# Varying an antibody against an Mrr-like domain

A glutamate in one of the target's loops meets three antibody residues at once: a phenylalanine, a histidine and an isoleucine. The target is the restriction system protein Mrr-like N-terminal domain-containing protein from Mesorhizobium, and the binder is an antibody Fv. Every structure and binding effect here is computed rather than measured.

Target sequence: MRTLEYDLIMPALKILADSEHPETGMTTAELAKKLREQIKPTAEDREPLQGRKDDRLSQVIRNLVSHRTLERRGLATYYKNPLTGRGHYRLTAMGNRTLSEARNDR

Starting design: VH: QVQLVQSGAEVKKPGASVKVSCKAFGYTFTEFFIHWVRQAPGQGLEWVGWINTAVGRTKYAQKFQGRVTMTRDTSISTAYMELSRLRSDDTAVYYCARILSLFITVAFGVWGQGTMVTVSS VL: DIQMTQSPSSVSASVGDRVTIACRASQDISNLLNWYQQRPGKAPQLLIYAADYLHSGVPSRFSGSGSGTDFTLTINSLQPEDFATYYCQQSGSDPPTFGGGTKLEIK

A model of the two together, with the target as the first chain:
């Protein structure tokens, strides 16, 4: 089974909550890197993409960022840092609650 | 106008506890952490900790771990810092602070007026 | 935790002087360094963030510079209202930490 964009949502929230700068969030590049490091790819995830050096999992991670999925779901706010020009995410109150409820699941 | 307003001065004996309040105005309280910073008379600034106002998670400076408790009440946009087992070297002005922008850096652009806590026999 | 070292601890200067205050971090903090002014009996006030960006309303005689571990605050043409204590603070790593302060006194 391949990793779907939906499967990245809870891992992304956890990464944002556990970041070195939880109040201000992290860059989209840092989030993508940490997602790549933490997701154990399946064989389908490692399928090469035509015309690229990376794989299907990398495409799914790029899609999470490019579609602004966390922002559209109200789980994180996307900002472009005016000093660096880089985009980043920070958890909203809803994103924090969603993560807390999942961690307290019995 | 973004503003933080703190509770009044406190005088305590060694061994007691103190609870300082910080009420927020002019912004959505749950979108920013509240930080606490203290300053002993004639001394520098010392970070005490922060509270994530949305969910109540906290981080404390190591020297206060086990003696400080930070809480908040989102219904009245108020954060609290309680320091227990007070000793004379806890005498200080205690400030609450908020960062300037969610985006730039942890730069404290908004400060409460300070709460003097005096611990004496 | 990142240690911040300020120097000098105090400086005496006259109105119209140029004053420079140094701040050193124990590790690389990029440009994530802030400066505060504190007048006696008052809360600190943000002067400069991200090493060299003036906060709204801060006079242009204030400037910041530096990156990595070494930073400076410069006050050009010192004014009477500039006699205060100045603090640096890093935001490169949680928790934020402050320098020991520099008291600026009238000569």
């Amino acid at each position: 089974m391949r990793t779907l964009e939906y499967d990245l949502i809870m891992p992304a929230l956890k990464i944002l909550a556990d970041s070195e700068h939880p109040e201000t969030g992290m860059t989209t590049a840092e989030l993508a890197k940490k997602l790549r490091e933490q997701i154990k790819p399946t064989a389908e995830d490692r399928e090469p993409l035509q015309g690229r050096k990376d794989d299907r999992l990398s495409q799914v991670i790029r899609n999470l960022v490019s579609h602004r999925t966390l922002e559209r779901r109200g789980l994180a706010t996307y900002y472009k840092n005016p000093l660096t020009g880089r985009g980043h995410y920070r958890l909203t109150a809803m994103g924090n609650r969603t993560l807390s409820e999942a961690r307290n699941d019995r | 106008q973004v503003q933080l307003v703190q509770s009044g001065a406190e005088v305590k004996k060694p061994g007691a506890s103190v609870k300082v309040s910080c009420k927020a105005f002019g912004y959505t309280f749950t979108e920013f952490f509240i930080h606490w910073v203290r300053q002993a008379p004639g001394q520098g600034l010392e970070w005490v900790g922060w509270i994530n106002t949305a969910v109540g998670r906290t981080k404390y400076a190591q020297k206060f771990q086990g003696r400080v408790t930070m809480t908040r009440d989102t219904s009245i946009s108020t954060a609290y810092m309680e320091l227990s087992r007070l000793r004379s070297d806890d005498t200080a002005v205690y400030y609450c602070a908020r960062i300037l922008s969610l985006f730039i850096t942890v730069a404290f652009g908004v400060w409460g007026q300070g709460t003097m806590v005096t611990v004496s026999s | 935790d990142i240690q911040m070292t300020q120097s000098p601890s105090s400086v005496s200067a006259s109105v119209g002087d140029r004053v420079t205050i140094a701040c050193r971090a124990s590790q690389d903090i990029s440009n994530l360094l802030n400066w505060y002014q504190q007048r006696p009996g008052k809360a600190p006030q943000l002067l400069i963030y991200a090493a060299d960006y003036l906060h709204s309303g801060v006079p242009s005689r204030f400037s910041g510079s530096g990156s990595g571990t070494d930073f400076t605050l410069t006050i050009n043409s010192l004014q009477p209202e500039d006699f205060a204590t100045y603090y640096c603070q890093q935001s490169g790593s949680d928790p934020p930490t402050f320098g020991g302060g520099t008291k600026l006194e009238i000569k």

Binder residues are marked VH or VL and numbered sequentially along each chain, not by an antibody scheme. Unmarked residues, like that glutamate, E23, are the target's. Each mutant is built on and compared with the running best, initially the starting design.

1. Claim: the VH I99→N mutant binds better than the running best. Agree or disagree? Prediction: disagree; it binds worse. The CDR-H3 isoleucine rests against E23, and with asparagine the complex cannot be modelled confidently. Even beside a charged residue, nonpolar packing seems to matter.

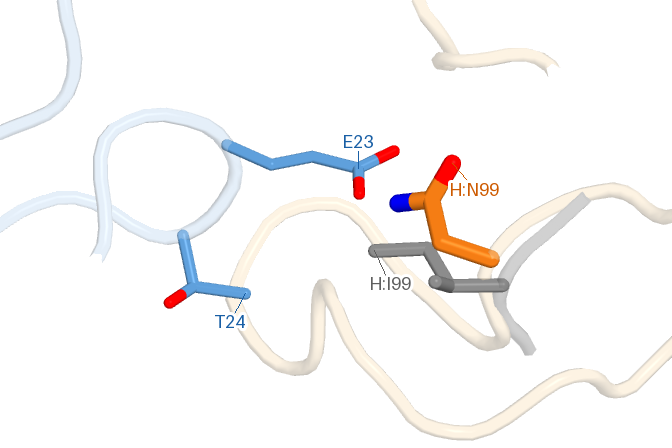
VH I99→N overlaid on the earlier pose near E23 and T24, with the old side chain gray, the new one orange and target residues blue. Each close-up shows one of several predicted models, with close polar atoms joined by dashes; a bond that most other predictions lack is treated as absent in the text.

2. Is VH F32→E an improvement over the running best? Prediction: no, it's a step backward. This CDR-H1 phenylalanine only grazes E23 and R90, yet the mutant has no reliable placement on the target. The ring may support its own loop, or the added negative charge may repel E23.

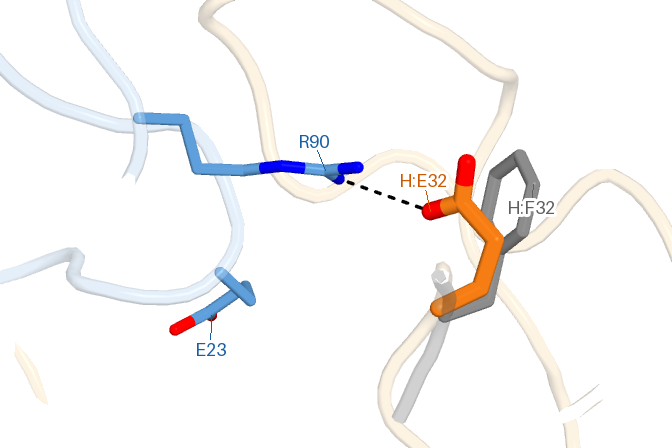
VH F32→E with target residues E23 and R90.

3. Compare VH I104→Y with the running best: which binds more tightly? Prediction: neither; they look equivalent. Both side chains lie against L83 from CDR-H3, so the larger ring apparently fits without adding anything. Isoleucine stays.

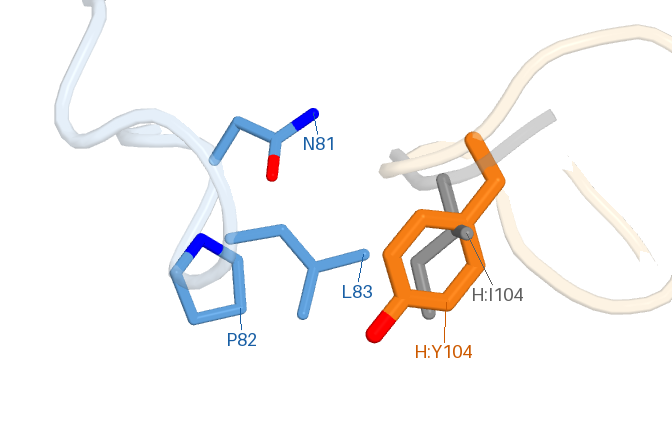
VH I104→Y beside target residues N81, P82 and L83.

4. Would one expect VL G92→K to bind less well than the running best? Prediction: no, better binding is expected. This CDR-L3 position hydrogen-bonds to H21 through its backbone both before and after, so the contacts don't explain the gain. Lysine might restrain a flexible loop or complement the acidic residues around H21. The mutant becomes the running best.

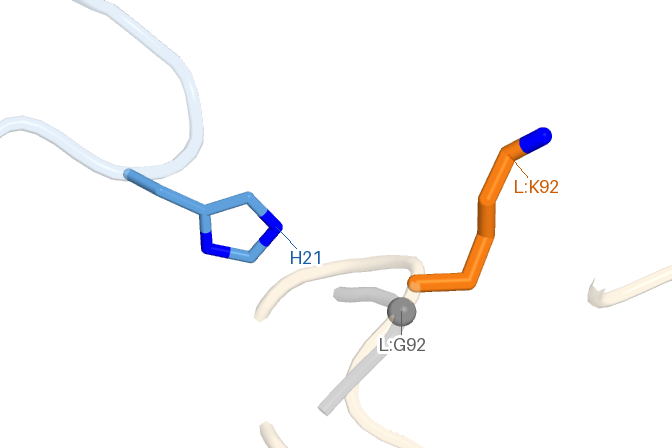
VL G92→K with target residue H21.

5. Claim: VL S91→G makes a better binder than the running best. Agree or disagree? Prediction: disagree; binding weakens. The CDR-L3 serine also has a backbone hydrogen bond to H21, while the mutant yields no dependable bound structure. Glycine has the same backbone atoms, but its flexibility may unsettle their position.

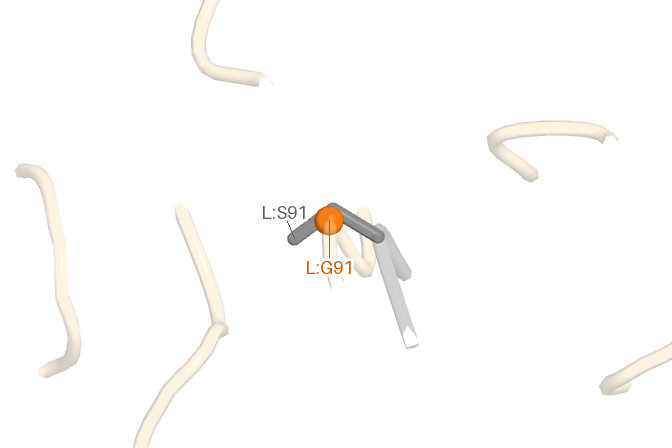
VL S91→G, with no target residue near enough to draw.

6. Does VL Y53→N improve on the running best? Prediction: no, it's on par. The CDR-L2 tyrosine packs against L83, which the shorter asparagine only brushes. Full contact from this ring appears dispensable, but the swap brings no gain and is not kept.

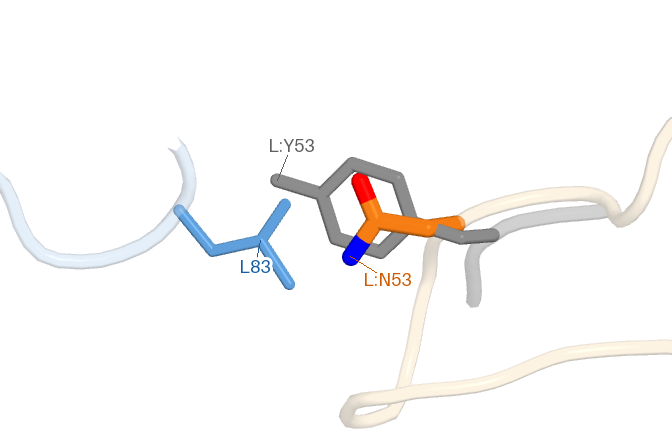
VL Y53→N next to target residue L83.

7. Which binds more tightly, VH R57→V or the running best? Prediction: neither; they look alike. The CDR-H2 arginine hydrogen-bonds to the backbone of A17 but sits near the positive charge of R103, whereas valine makes no lasting contact. Losing a bond and relieving a repulsion may roughly cancel. Arginine stays.

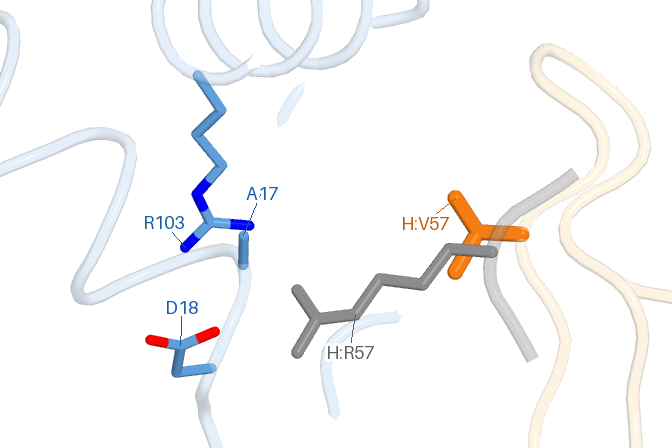
VH R57→V with target residues A17, D18 and R103.

8. Would one anticipate weaker binding from VL P96→L than from the running best? Prediction: no, one would anticipate better binding. The CDR-L3 proline has no steady contact with the target, and leucine lightly touches H21.

More happens in CDR-H3. VH I104 takes over from VH F103 both the backbone hydrogen bond to N81 and the packing against P82, while VH V106 replaces VH T105 against H21. Leucine may therefore help indirectly, by letting the neighboring loop settle differently. This swap is carried forward.

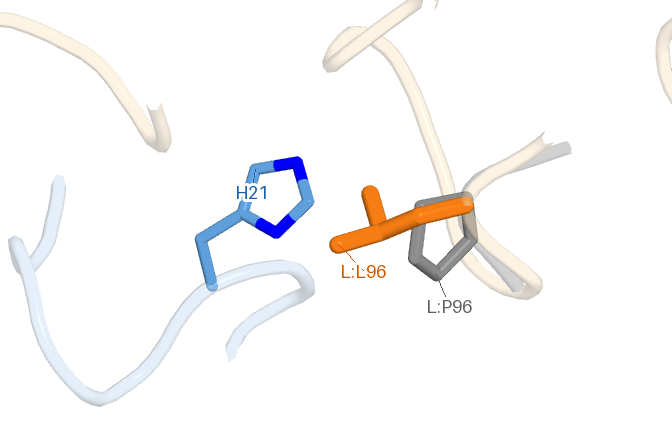
VL P96→L with target residue H21.

9. Claim: the VH R57→N mutant outperforms the running best. Agree or disagree? Prediction: disagree; it binds far worse. The arginine, still near R103, now forms a salt bridge with D18 that is absent in the valine comparison, which may make it costlier to replace. Asparagine holds no stable contact, and three other CDR-H2 interactions disappear: the VH N52 hydrogen bond to N96, and the packing of VH A54 against A93 and VH V55 against R97.

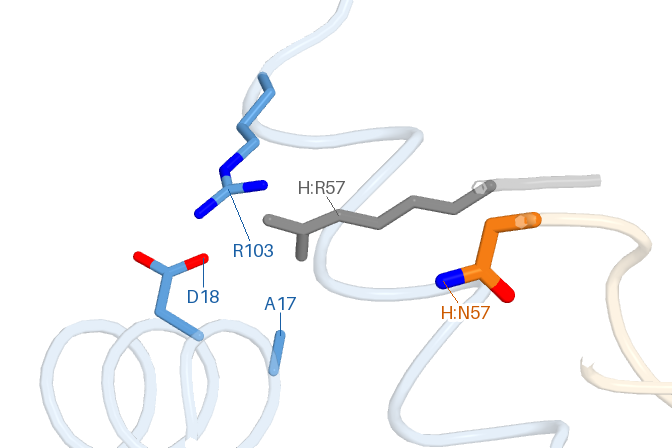
VH R57→N near target residues A17, D18 and R103.

10. Is VL D94→G an improvement over the running best? Prediction: yes, it binds better. The CDR-L3 aspartate makes a backbone hydrogen bond to E20, but also brings two negative charges together. Glycine keeps the bond without the charge, so relief of repulsion is the likely reason. The swap joins the running best.

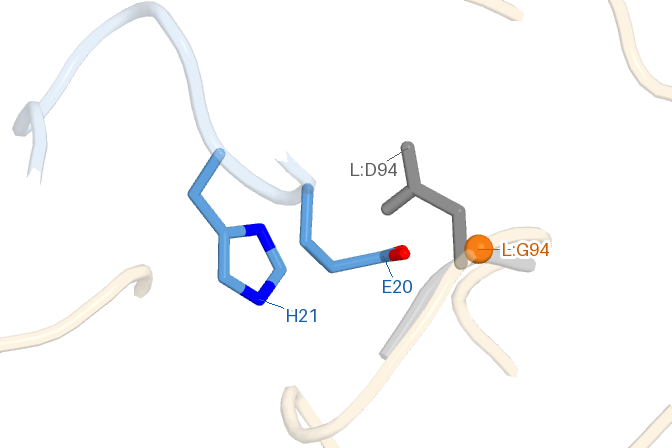
VL D94→G beside target residues E20 and H21.

11. Compare VL A50→K with the running best: which holds the target more tightly? Prediction: the running best, by a wide margin. The CDR-L2 alanine just reaches L83, and lysine skims both L83 and T84. Meanwhile, the backbone hydrogen bond to N81 shifts from VH I104 back to VH F103. A long, charged side chain may suit this nonpolar spot poorly and disturb CDR-H3.

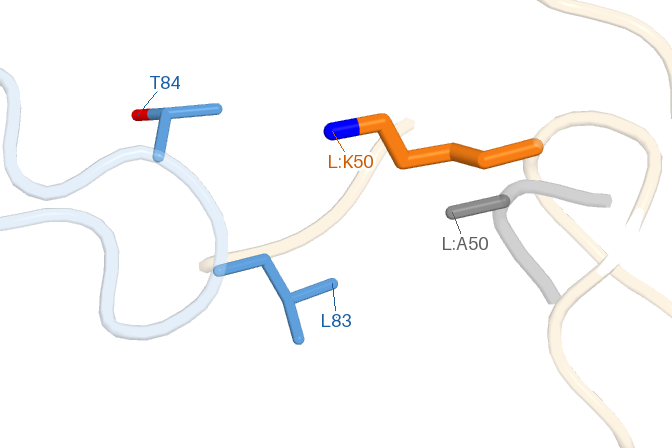
VL A50→K with target residues L83 and T84.

12. Would one expect VH F33→K to bind less well than the running best? Prediction: yes, much weaker binding is expected. The CDR-H1 phenylalanine lies against P22 and E23, and its backbone hydrogen-bonds to E23. With lysine, no convincing bound arrangement emerges. A positive charge near a glutamate looks attractive on paper, but it probably cannot replace the broad face of a ring against proline.

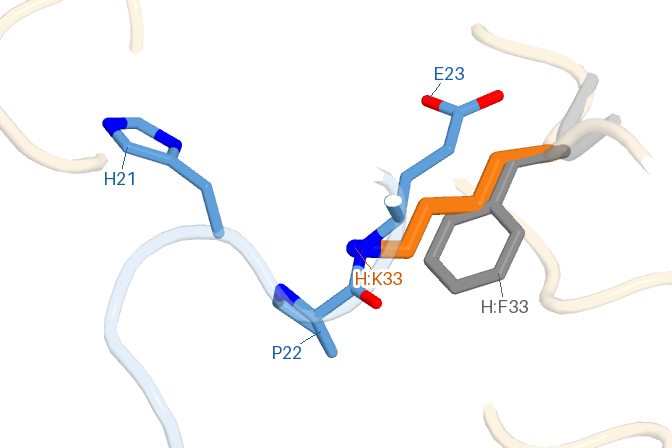
VH F33→K overlaid on the earlier pose, with target residues H21, P22 and E23.

13. Claim: with VL G94 now in place, VH R57→N binds better than the running best. Agree or disagree? Prediction: disagree; it is again far worse. Here arginine bonds to both the A17 backbone and D18, and asparagine keeps neither contact. VH A54 and VH V55 again come away from A93 and R97, and VH E31 loses its backbone hydrogen bond to R90. The repeat suggests that this swap loosens the interface well beyond its own position.

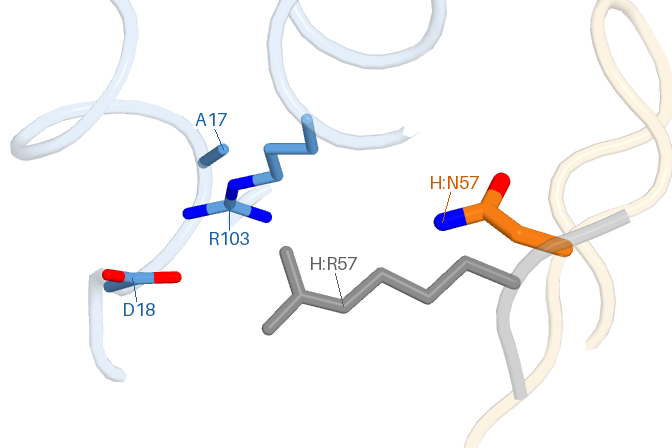
VH R57→N in the design carrying VL G94, with target residues A17, D18 and R103.

14. Does VH R57→E improve on the running best? Prediction: no, it's a step backward. Glutamate could in principle pair with R103, but it finds no steady partner and gives up the bonds to A17 and D18. It may also repel D18. Still, it costs less than neutral asparagine does, so charge alone cannot explain this position.

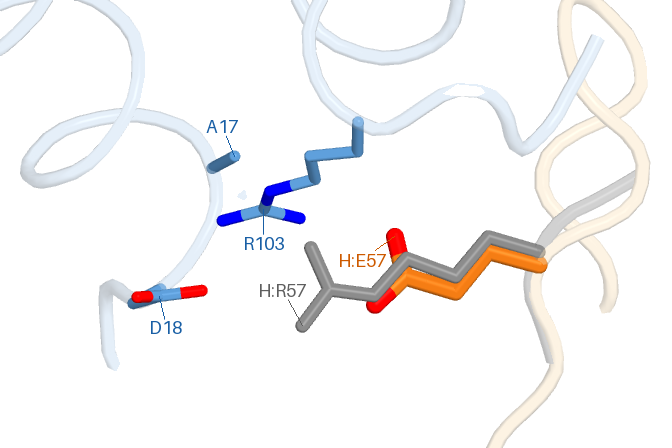
VH R57→E with target residues A17, D18 and R103.

15. Which binds more tightly, VH L102→I or the running best? Prediction: the running best does. Both CDR-H3 residues press against R90 and make a backbone hydrogen bond to Y79, leaving the loss unexplained by contacts. Isoleucine branches closer to the backbone, which may fit this loop less comfortably.

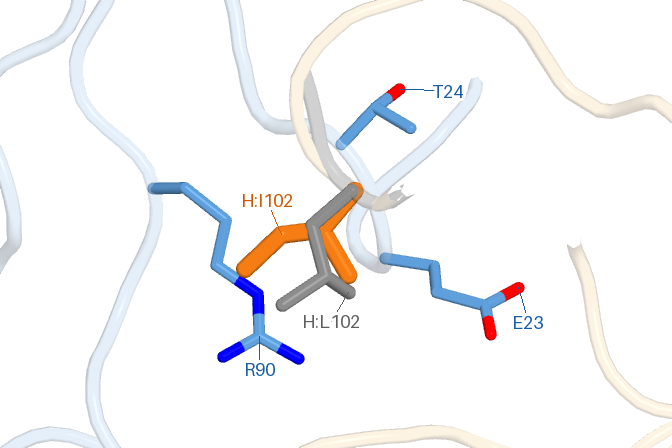
VH L102→I near target residues E23, T24 and R90.

16. Would one anticipate weaker binding from VL K92→T than from the running best? Prediction: yes, weaker binding is anticipated. The backbone hydrogen bond from CDR-L3 to H21 survives. Since both glycine and threonine trail lysine while making that bond, lysine's length or positive charge may be what helps, although no direct contact shows it.

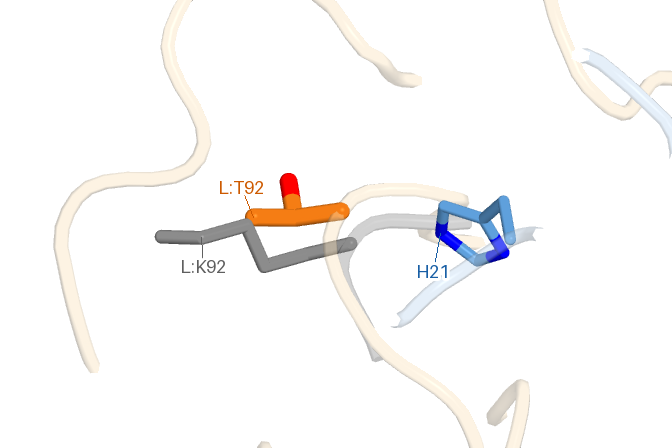
VL K92→T with target residue H21.

17. Claim: the VL Y53→K mutant is a better binder than the running best. Agree or disagree? Prediction: disagree; it binds worse. Lysine packs against L83 just as tyrosine does, so the contacts offer no clear cause. Neutral asparagine is tolerated here in an earlier design despite less contact, which suggests that positive charge is the problem in this part of CDR-L2.

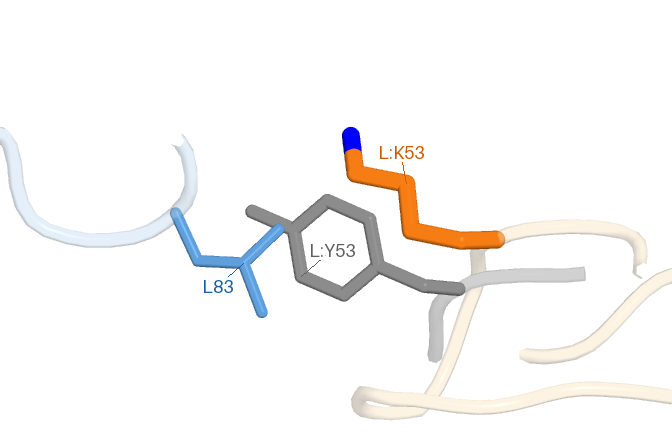
VL Y53→K next to target residue L83.

## The overall best

The best design carries VL G92→K, VL D94→G and VL P96→L, all in CDR-L3. It is predicted to bind far better than the start, and its modelled interface is moderately confident.

Final design: VH: QVQLVQSGAEVKKPGASVKVSCKAFGYTFTEFFIHWVRQAPGQGLEWVGWINTAVGRTKYAQKFQGRVTMTRDTSISTAYMELSRLRSDDTAVYYCARILSLFITVAFGVWGQGTMVTVSS VL: DIQMTQSPSSVSASVGDRVTIACRASQDISNLLNWYQQRPGKAPQLLIYAADYLHSGVPSRFSGSGSGTDFTLTINSLQPEDFATYYCQQSKSGPLTFGGGTKLEIK

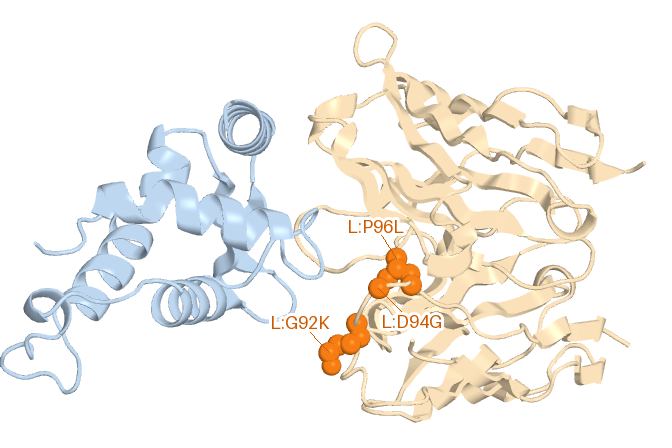
The whole final complex, with the target pale blue, the binder pale orange and side chains that differ from the start as orange spheres.

## What this target wants from a binder

At the target loop from E20 to E23, the predictions favor nonpolar packing combined with hydrogen bonds. They support keeping an aromatic ring at VH F33 and a hydrophobic side chain at VH I99. VH W50 against P22 and VH H35 bonded to E23 complete this patch, though neither is varied here. CDR-L3 holds E20 and H21 largely through backbone bonds, and fares best with serine at VL 91, lysine at VL 92, uncharged glycine at VL 94 and leucine at VL 96.

Along the target's helices, VH N52, VH A54 and VH V55 supply contacts, and the predictions favor arginine at VH 57, at least once it reaches D18. From Y79 to L83 and at R90, the interface rests on the hydrophobic run of VH L102, VH F103 and VH I104, with VL Y49 and VL Y53 also meeting L83. Leucine is preferred to isoleucine at VH 102, while VH 104 accepts tyrosine too.

The predictions argue against lysine at VL 50 or VL 53 beside L83, an acidic side chain next to E20, and asparagine or glutamate at VH 57. They also disfavor trading the nonpolar residues around E23 for polar or charged ones, even when the new charge looks complementary.